Our starting design was a nanobody with no settled seat on its target, a PqqD family protein from Thermoprotei: the modelling could not place it with any confidence. Every structure and binding effect described here was computed, and none was measured.

The target had this sequence: MLGFEEIKSKKPLKQGIELGVEGENYIVSLDEERTYALSLSAYYVWQMCEGTKNVEELIHQISEELKASPEATLSEEELREPVTLILNQLAEVGLIKFVD

The nanobody began as: DVQLVESGGGLVQAGGSLRLSCAASGFIVSDYDMYWGRQAPGKGREWVSDISAITGVTYYASSVKGRFTISRDNAKNTLYLQMNNLKPEDTALYYCVKKTSYEYMTLFVWGQGTQVTVSS

The two are predicted to dock like this:
């Protein structure tokens, strides 16, 4: 697993297609043999991975969007670790890749 | 890549037995909670059985308890479901599932499934 400093300049690109929502999970498919159920947080990050912004820029964008929410409690700096963890996990299962 | 490939399904008479296999690649089966699920025609998905990665303890749906046995062979990286005394209501597509729980997400990886058809 890589830390924020190691991935901050990499650009994540989501893989797979959305199939819908089942209960509280967001369903994404890579192919007919692999379907993943993502929590809201993982889905939110995955959706933003369009291959055009690096990780630092994505975290900044998340921070700005959360400021509109009365439930937001994390600063941009505090978002680095959880977002980095989500990105590492998505990469591990093939739901993102890093592009240059 | 994580892959799960089920096999061993087929047509069997009521009272018969089948053994399903789930060959796993890209991960070590014994490191994860593993499940068998099934989906009968026109119905939702049903949990059938699971095995805990850490404890090895097995769990079963009440509809299959005493008839089905989940197991794994770590040398072959394969999950099994032994199905005995099969009934027509056991007719379904059977699939294995890898569950990985993370702090901010839970990932489920499903296999394609293997068809079991139990005739009366």
């Amino acid at each position: 697993m890589l830390g924020f400093e190691e991935i901050k300049s990499k650009k994540p690109l989501k893989q797979g297609i959305e199939l819908g929502v089942e209960g509280e999970n967001y369903i994404v498919s890579l192919d007919e043999e692999r379907t993943y159920a993502l929590s809201l947080s993982a889905y939110y990050v995955w959706q933003m991975c369009e291959g055009t912004k690096n990780v630092e820029e994505l975290i900044h964008q998340i921070s700005e969007e959360l400021k509109a929410s009365p439930e937001a409690t994390l600063s941009e700096e505090e978002l680095r670790e959880p977002v980095t963890l989500i990105l590492n996990q998505l990469a591990e299962v093939g739901l993102i890749k890093f592009v240059d | 890549d994580v892959q799960l490939v089920e096999s061993g399904g087929g047509l069997v008479q009521a009272g018969g037995s089948l053994r399903l296999s789930c060959a796993a690649s890209g991960f070590i089966v014994s490191d994860y909670d593993m499940y068998w699920g099934r989906q009968a025609p026109g119905k939702g998905r049903e949990w059938v059985s699971d095995i805990s990665a850490i404890t090895g303890v097995t769990y079963y749906a009440s509809s299959v308890k005493g008839r089905f046995t989940i197991s794994r062979d770590n040398a072959k990286n394969t999950l099994y479901l032994q199905m005995n005394n099969l009934k027509p209501e056991d007719t379904a597509l059977y699939y294995c599932v890898k569950k990985t729980s993370y702090e901010y997400m839970t990932l489920f990886v499903w296999g394609q499934g293997t068809q079991v058809t139990v005739s009366s």

Residues are numbered straight along each chain, rather than by an antibody convention.

The first mutant changed tyrosine 102 to glycine in the binder's CDR3, its third variable loop. Without a reliable pose, we could not say what the tyrosine touched. With this mutation, the binder likely ranked below the starting design. The glycine could not be placed either, so no contact explained the drop.

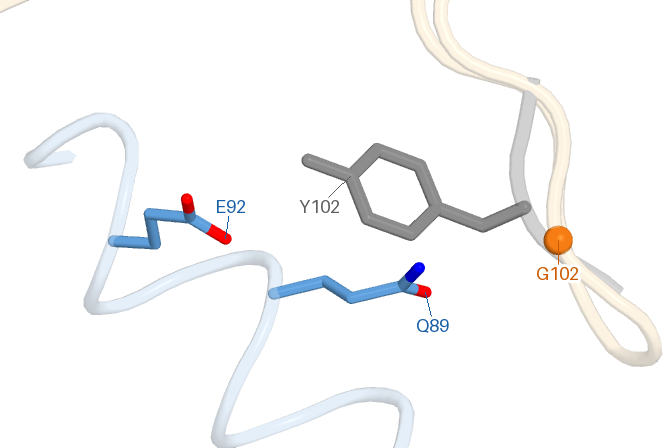
Tyrosine 102 to glycine, with the old side chain in gray, the new residue in orange, and the target's Gln89 and Glu92 in blue. These views use one predicted model apiece and draw its polar contacts as dashes; the text goes by what most predictions agree on, which may be fewer bonds.

Further along CDR3 came phenylalanine 108 to arginine, again at a residue whose partners were unknown. The predicted interface was worse than that of the start. An aromatic ring had given way to a flexible, charged chain, but the pose remained too uncertain to show why that mattered.

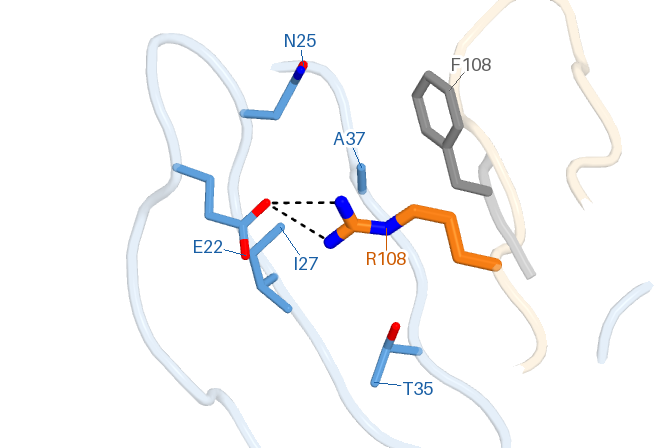
Phenylalanine 108 to arginine, with target residues including Glu22, Thr35 and Ala37.

Next door was leucine 107 to tyrosine, and the leucine likewise had no contacts we could trust. When this mutation was introduced, predicted binding weakened. The mutant had no dependable pose to supply a reason, and the starting design stayed in place.

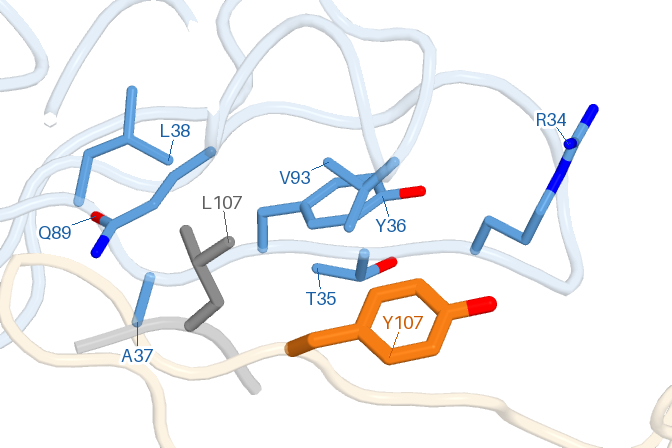
Leucine 107 to tyrosine, with target residues including Arg34, Tyr36 and Val93.

Then came methionine 105 to isoleucine, another CDR3 residue with no assignable partners. This mutant was predicted to be far better able to bind. It had a defined pose, in which Ile105 lay against the target's strand residues Tyr36 and Leu38 and its helix residues Gln89, Leu90 and Val93. Isoleucine is branched and less flexible than methionine, and it plausibly made a firmer plug for this largely hydrophobic space between strand and helix. This became the best design so far.

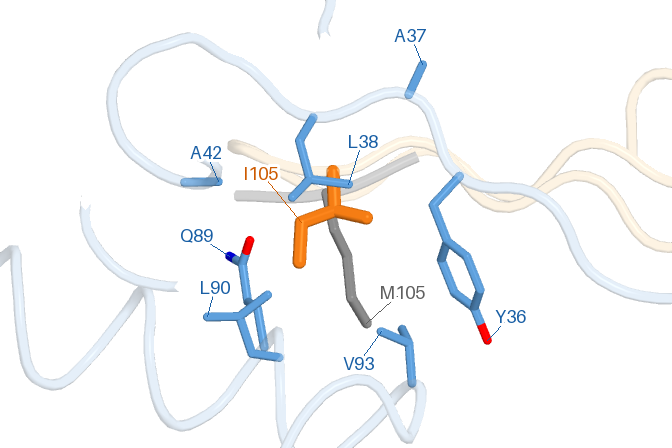
Methionine 105 to isoleucine, with the earlier binder laid onto the mutant's pose, among target residues including Tyr36, Leu38, Leu90 and Val93.

On that background, the next mutation was threonine 106 to aspartate. The threonine's backbone had made a hydrogen bond to the backbone of the target's Ala37. With aspartate, the binder likely ranked far above the best design so far. Asp106 made the very same bond, so the contacts did not explain the gain. The negative charge or a shift in the loop's preferred shape may have helped. Asp106 was carried forward with Ile105.

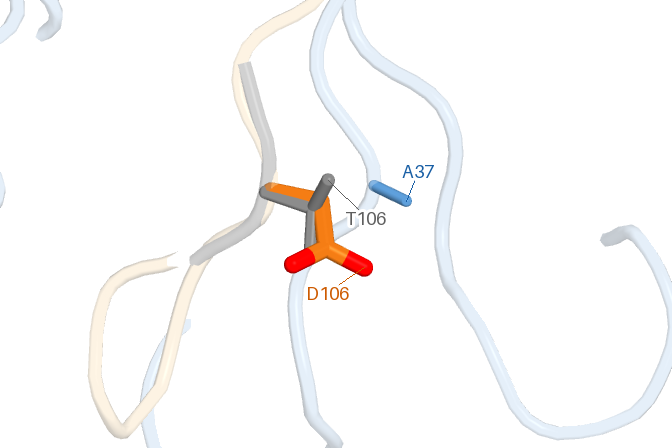
Threonine 106 to aspartate, beside the target's Ala37.

A double mutant combined valine 57 to aspartate, in CDR2, with valine 109 to arginine, in CDR3. Val57 had made no lasting contact, and Val109 had only grazed the target's Glu33. The modelled interface was better than that of the best design so far. Asp57 still had no regular partner, while Arg109 rested against the target's Arg34. Two arginines can stack despite their like charges, which may have helped, but neither mutation was tried alone, so the credit could not be divided. Both were kept.

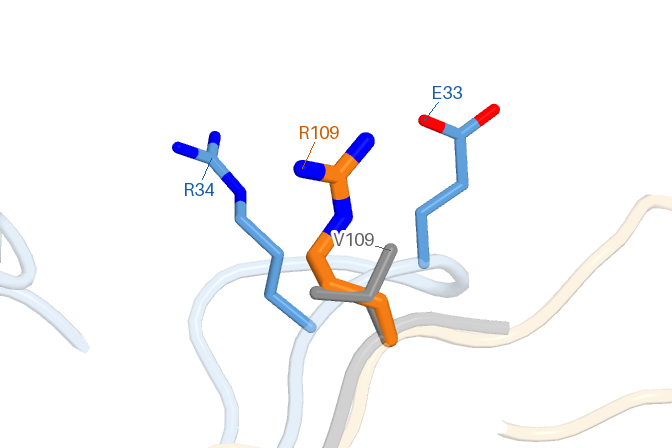
Valine 109 to arginine, with the target's Glu33 and Arg34.

Another pair was tyrosine 102 to asparagine with leucine 107 to tyrosine. Tyr102 had lain across Gln89, Glu92 and Val93 on the target's helix, and Leu107 against Arg34 and Tyr36 on its strand. When the pair was introduced, binding was predicted to weaken. Asn102 reached only Gln89, while Tyr107 kept the leucine's partners and added Val93. Nearby, the binder's Glu103 and Tyr104 gained contacts with Gln89, and its Arg109 moved from the target's Arg34 to Glu33. Reduced coverage by residue 102 may have outweighed the additions, though either mutation could have been responsible.

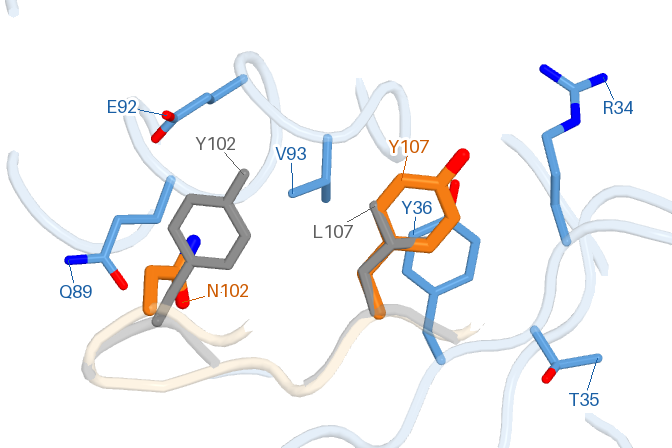
Tyrosine 102 to asparagine and leucine 107 to tyrosine, with target residues including Arg34, Tyr36, Gln89 and Val93.

Tyrosine 102 to glycine then came up again, this time in a design where the ring visibly covered those three helix residues. The mutant was expected to be far less able to bind. Gly102 held no stable contact with the target. Removing the side chain presumably cost that packing surface, and glycine may also have loosened the loop.

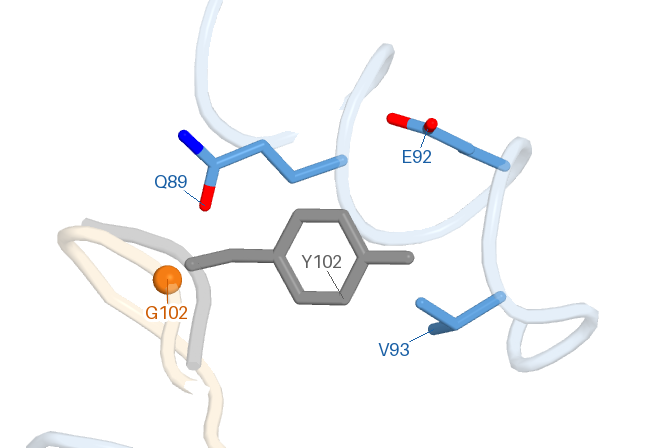
Tyrosine 102 to glycine, with the target's Gln89, Glu92 and Val93.

The next mutant joined glutamate 103 to threonine with phenylalanine 108 to histidine. Glu103 had just brushed the target's Leu85 and Gln89, whereas Phe108 had both leaned on Thr35 and bonded to it backbone to backbone. With these mutations, the binder likely ranked far below the best design so far. It could no longer be placed reliably. A smaller, more polar ring at 108 was one possible cause, but its effect could not be separated from that of Thr103.

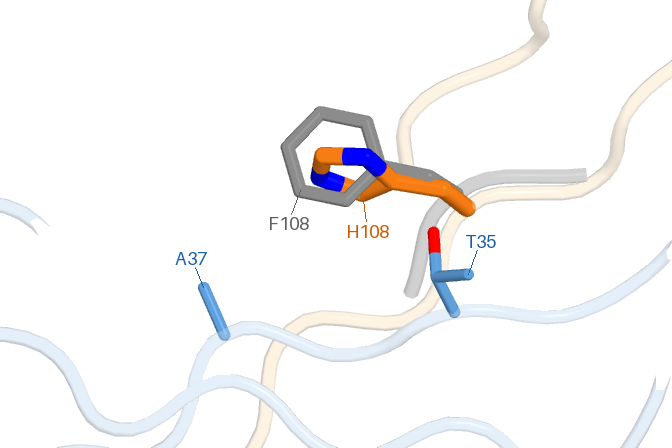
Phenylalanine 108 to histidine, with the mutant laid onto the earlier design's pose beside the target's Thr35 and Ala37.

Then we had aspartate 106 to tyrosine, where the aspartate's only contact had been its backbone bond to the target's Ala37. The computed interface was worse than that of the best design so far. Tyr106 kept the bond and added packing against Ala37, but the binder's Ile105 lost touch with the target's Val93. The bulky ring may have nudged its neighbour away from the helix, so that a new contact came at the price of a more useful one.

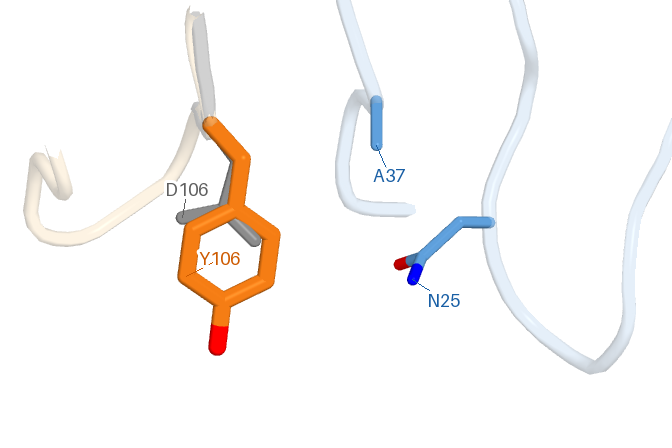
Aspartate 106 to tyrosine, with the target's Asn25 and Ala37.

Tyrosine 102 to leucine put an aliphatic side chain where the ring had met the target's Gln89, Glu92 and Val93. When it was introduced, predicted binding weakened greatly. Leu102 touched Gln89 alone. Being hydrophobic was apparently not enough here without the length and flat face of the ring.

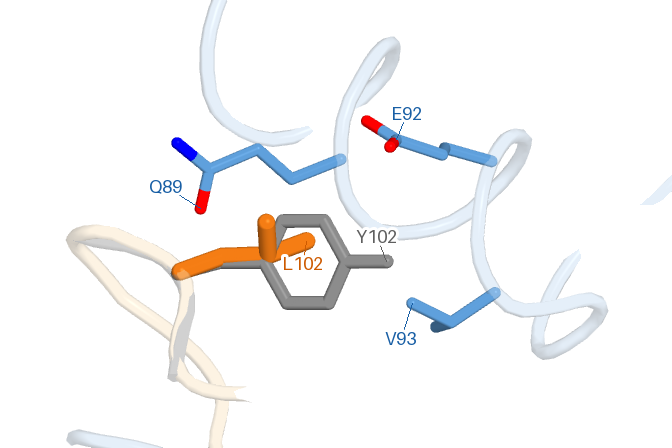
Tyrosine 102 to leucine, with the target's Gln89, Glu92 and Val93.

Tyrosine 102 to lysine offered a positive charge to the same patch, which included the target's acidic Glu92. This mutant was predicted to be much less able to bind. No trustworthy pose emerged, and so there was no evidence of a salt bridge. A flexible, charged chain was probably a poor substitute for a broad packing surface.

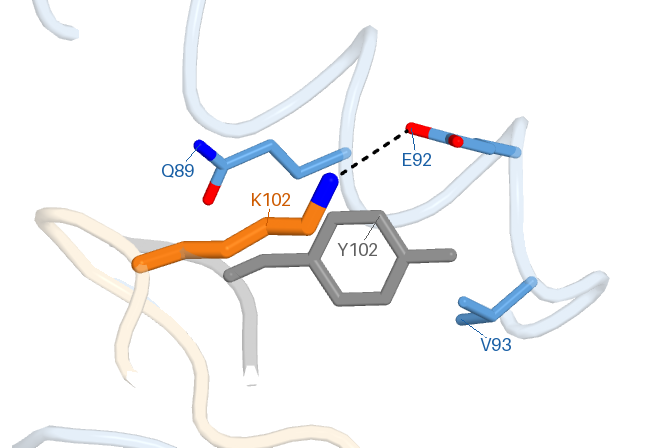
Tyrosine 102 to lysine, with the target's Gln89, Glu92 and Val93.

Tyrosine 102 to threonine replaced the ring over those same helix residues with a short side chain that still carried a hydroxyl. With threonine, the binder likely ranked far below the best design so far. Thr102 touched the target's Gln89 and hydrogen-bonded to it, but missed Glu92 and Val93, and the binder's Ile105 also lost Val93. One new hydrogen bond seemingly could not repay the lost packing.

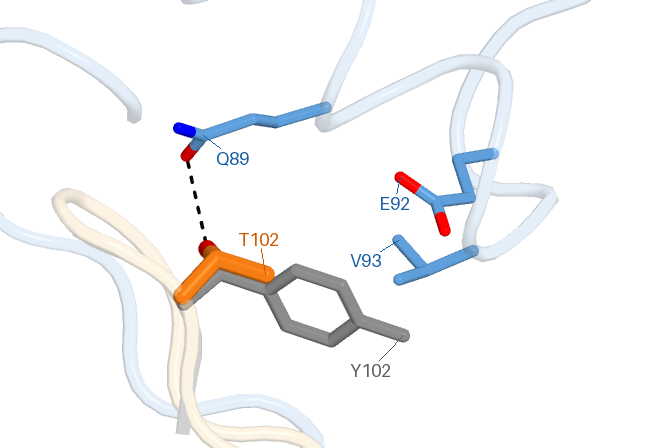
Tyrosine 102 to threonine, with the target's Gln89, Glu92 and Val93.

Next, tyrosine 104 to methionine came with phenylalanine 108 to threonine. Tyr104 had made backbone hydrogen bonds with the target's Ser39 and Gln89 while nestling against Ser41, Leu85 and Ile86, and Phe108 had held Thr35. The predicted interface was far worse than that of the best design so far. The pose became uncertain. Losing two aromatic rings may have removed supports at both helix and strand, though the share of each was unknown.

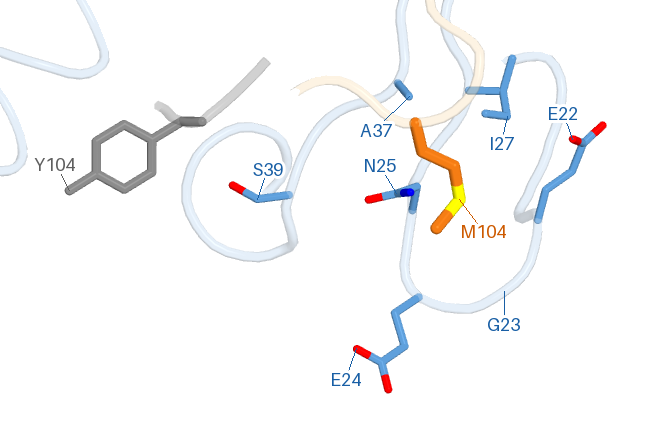
Tyrosine 104 to methionine, with the mutant laid onto the earlier design's pose and target residues including Asn25, Ala37 and Ser39.

Glutamate 103 to leucine was then paired with aspartate 106 to tyrosine. The glutamate had lightly touched the target's Leu85 and Gln89, and the aspartate had bonded to the backbone of Ala37. When both mutations were introduced, modelled binding fell sharply. Leu103 made the same faint contacts, Tyr106 again added packing on Ala37, and the binder's Ile105 again lost Val93. The drop exceeded that for Tyr106 alone, suggesting that Leu103 added a cost which the contacts did not reveal.

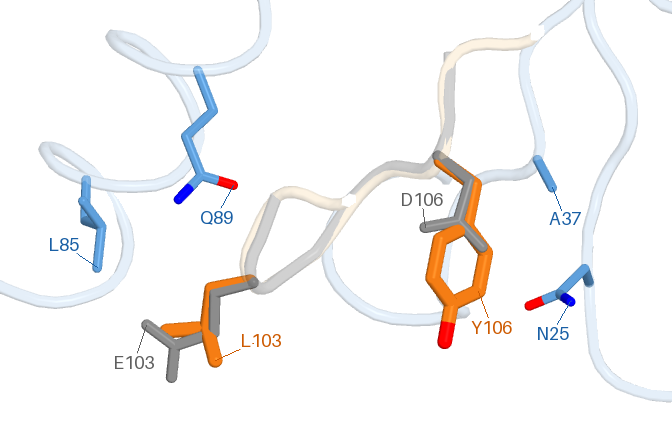
Glutamate 103 to leucine and aspartate 106 to tyrosine, with the target's Asn25, Ala37, Leu85 and Gln89.

Another mutant carried tyrosine 104 to leucine and arginine 109 to histidine. The tyrosine had sat against the target's Ser41, Leu85 and Ile86, and the arginine against Arg34. The pair was expected to leave the binder far less able to bind. Leu104 preserved the backbone hydrogen bonds but packed only against Ile86, while His109 still met Arg34. The binder's Ile105 lost Val93, and its framework Arg45 lost a hydrogen bond to the backbone of the target's Glu32. Thinner packing at 104 was a plausible cause, although the histidine may have contributed.

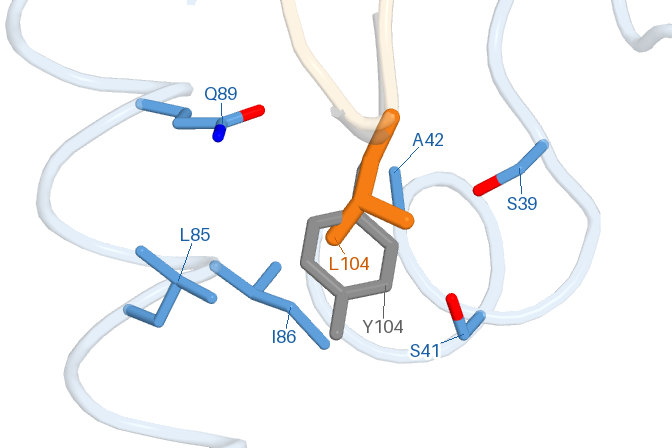
Tyrosine 104 to leucine, with target residues including Ser39, Ser41, Leu85 and Ile86.

Leucine 107 to isoleucine moved a branch point in the side chain that had rested on the target's Arg34 and Tyr36. With isoleucine, the binder likely ranked below the best design so far. Ile107 kept Tyr36 but traded Arg34 for Val93. The binder's Tyr102 gained a hydrogen bond to Glu92, yet its Ile105 lost Val93 and its Arg109 lost Arg34. Branching closer to the backbone seems to have shifted the packing at the neighbours' expense.

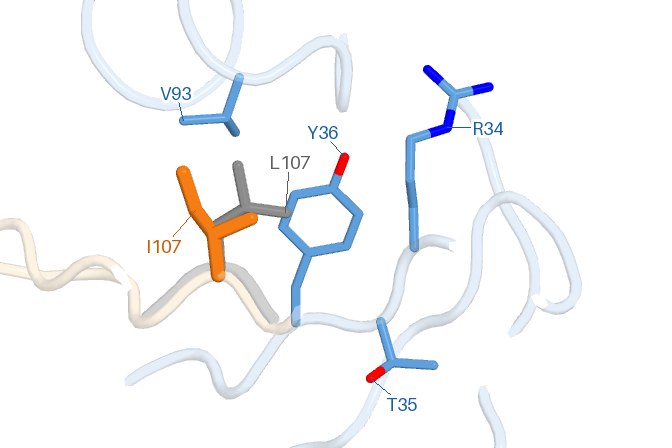
Leucine 107 to isoleucine, with the target's Arg34, Thr35, Tyr36 and Val93.

Phenylalanine 108 to leucine replaced the ring that had lain on the target's Thr35, beside their shared backbone bond. The computed interface was far worse than that of the best design so far. Leu108 kept the bond but packed against Ala37 instead. The binder's Tyr35 and Tyr95 gained hydrogen bonds to the target's Glu22, while its Arg45, Tyr102 and Tyr104 lost contact with the target's Glu32, Glu92 and Ser41, respectively. Such scattered changes suggested that the whole nanobody had shifted, and that the ring had helped to set its angle.

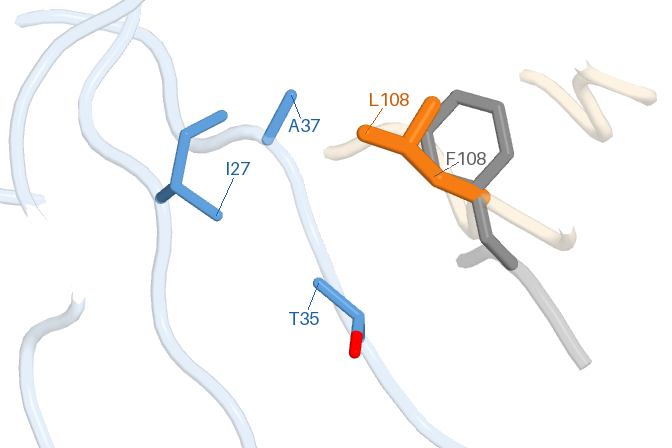
Phenylalanine 108 to leucine, with the target's Ile27, Thr35 and Ala37.

The best design overall therefore carried methionine 105 to isoleucine, threonine 106 to aspartate, valine 57 to aspartate and valine 109 to arginine. It was predicted to bind far better than the start, with a confidently modelled interface.

Its sequence was: DVQLVESGGGLVQAGGSLRLSCAASGFIVSDYDMYWGRQAPGKGREWVSDISAITGDTYYASSVKGRFTISRDNAKNTLYLQMNNLKPEDTALYYCVKKTSYEYIDLFRWGQGTQVTVSS

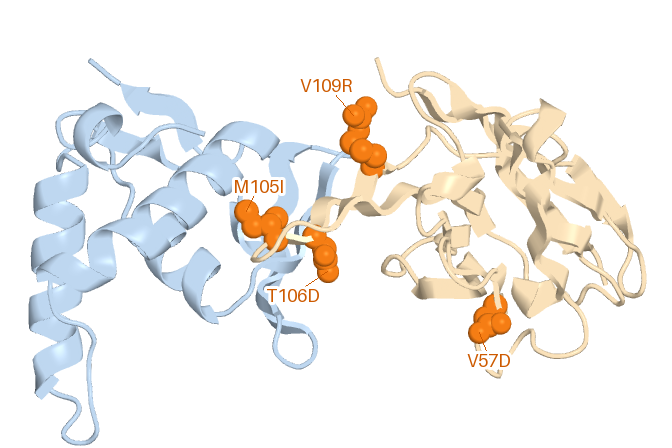
The whole final complex, with the target in pale blue, the binder in pale orange, and the side chains that differ from the start as orange spheres.

So what did this target want from a binder? The predictions favored a CDR3 that ran alongside its strand, backbone to backbone, with the binder's Tyr104, Asp106, Phe108 and framework Trp110 paired with the target's Ser39, Ala37, Thr35 and Glu33, respectively. The framework's Arg45 and Gln112 added hydrogen bonds to the target's loop at Glu32 and Glu33.

On that backbone, they favored isoleucine at binder position 105, fitted between strand and helix, aspartate at 106 and leucine at 107. They also favored aromatic rings: tyrosine at 102 across the helix, phenylalanine at 108 on the target's Thr35 and, on the evidence of double mutants only, tyrosine at 104. Asp57 and Arg109 were supported only as a pair, and Glu103 seemed worth keeping.

What the predictions disfavored was replacing those rings with smaller or more flexible side chains, putting a bulky ring at 106, or disturbing the fit of the binder's Ile105 against the target's Val93. Several mutants kept their backbone bonds or gained contacts and were still predicted to bind less well, so an added contact had to be weighed against what its neighbours lost.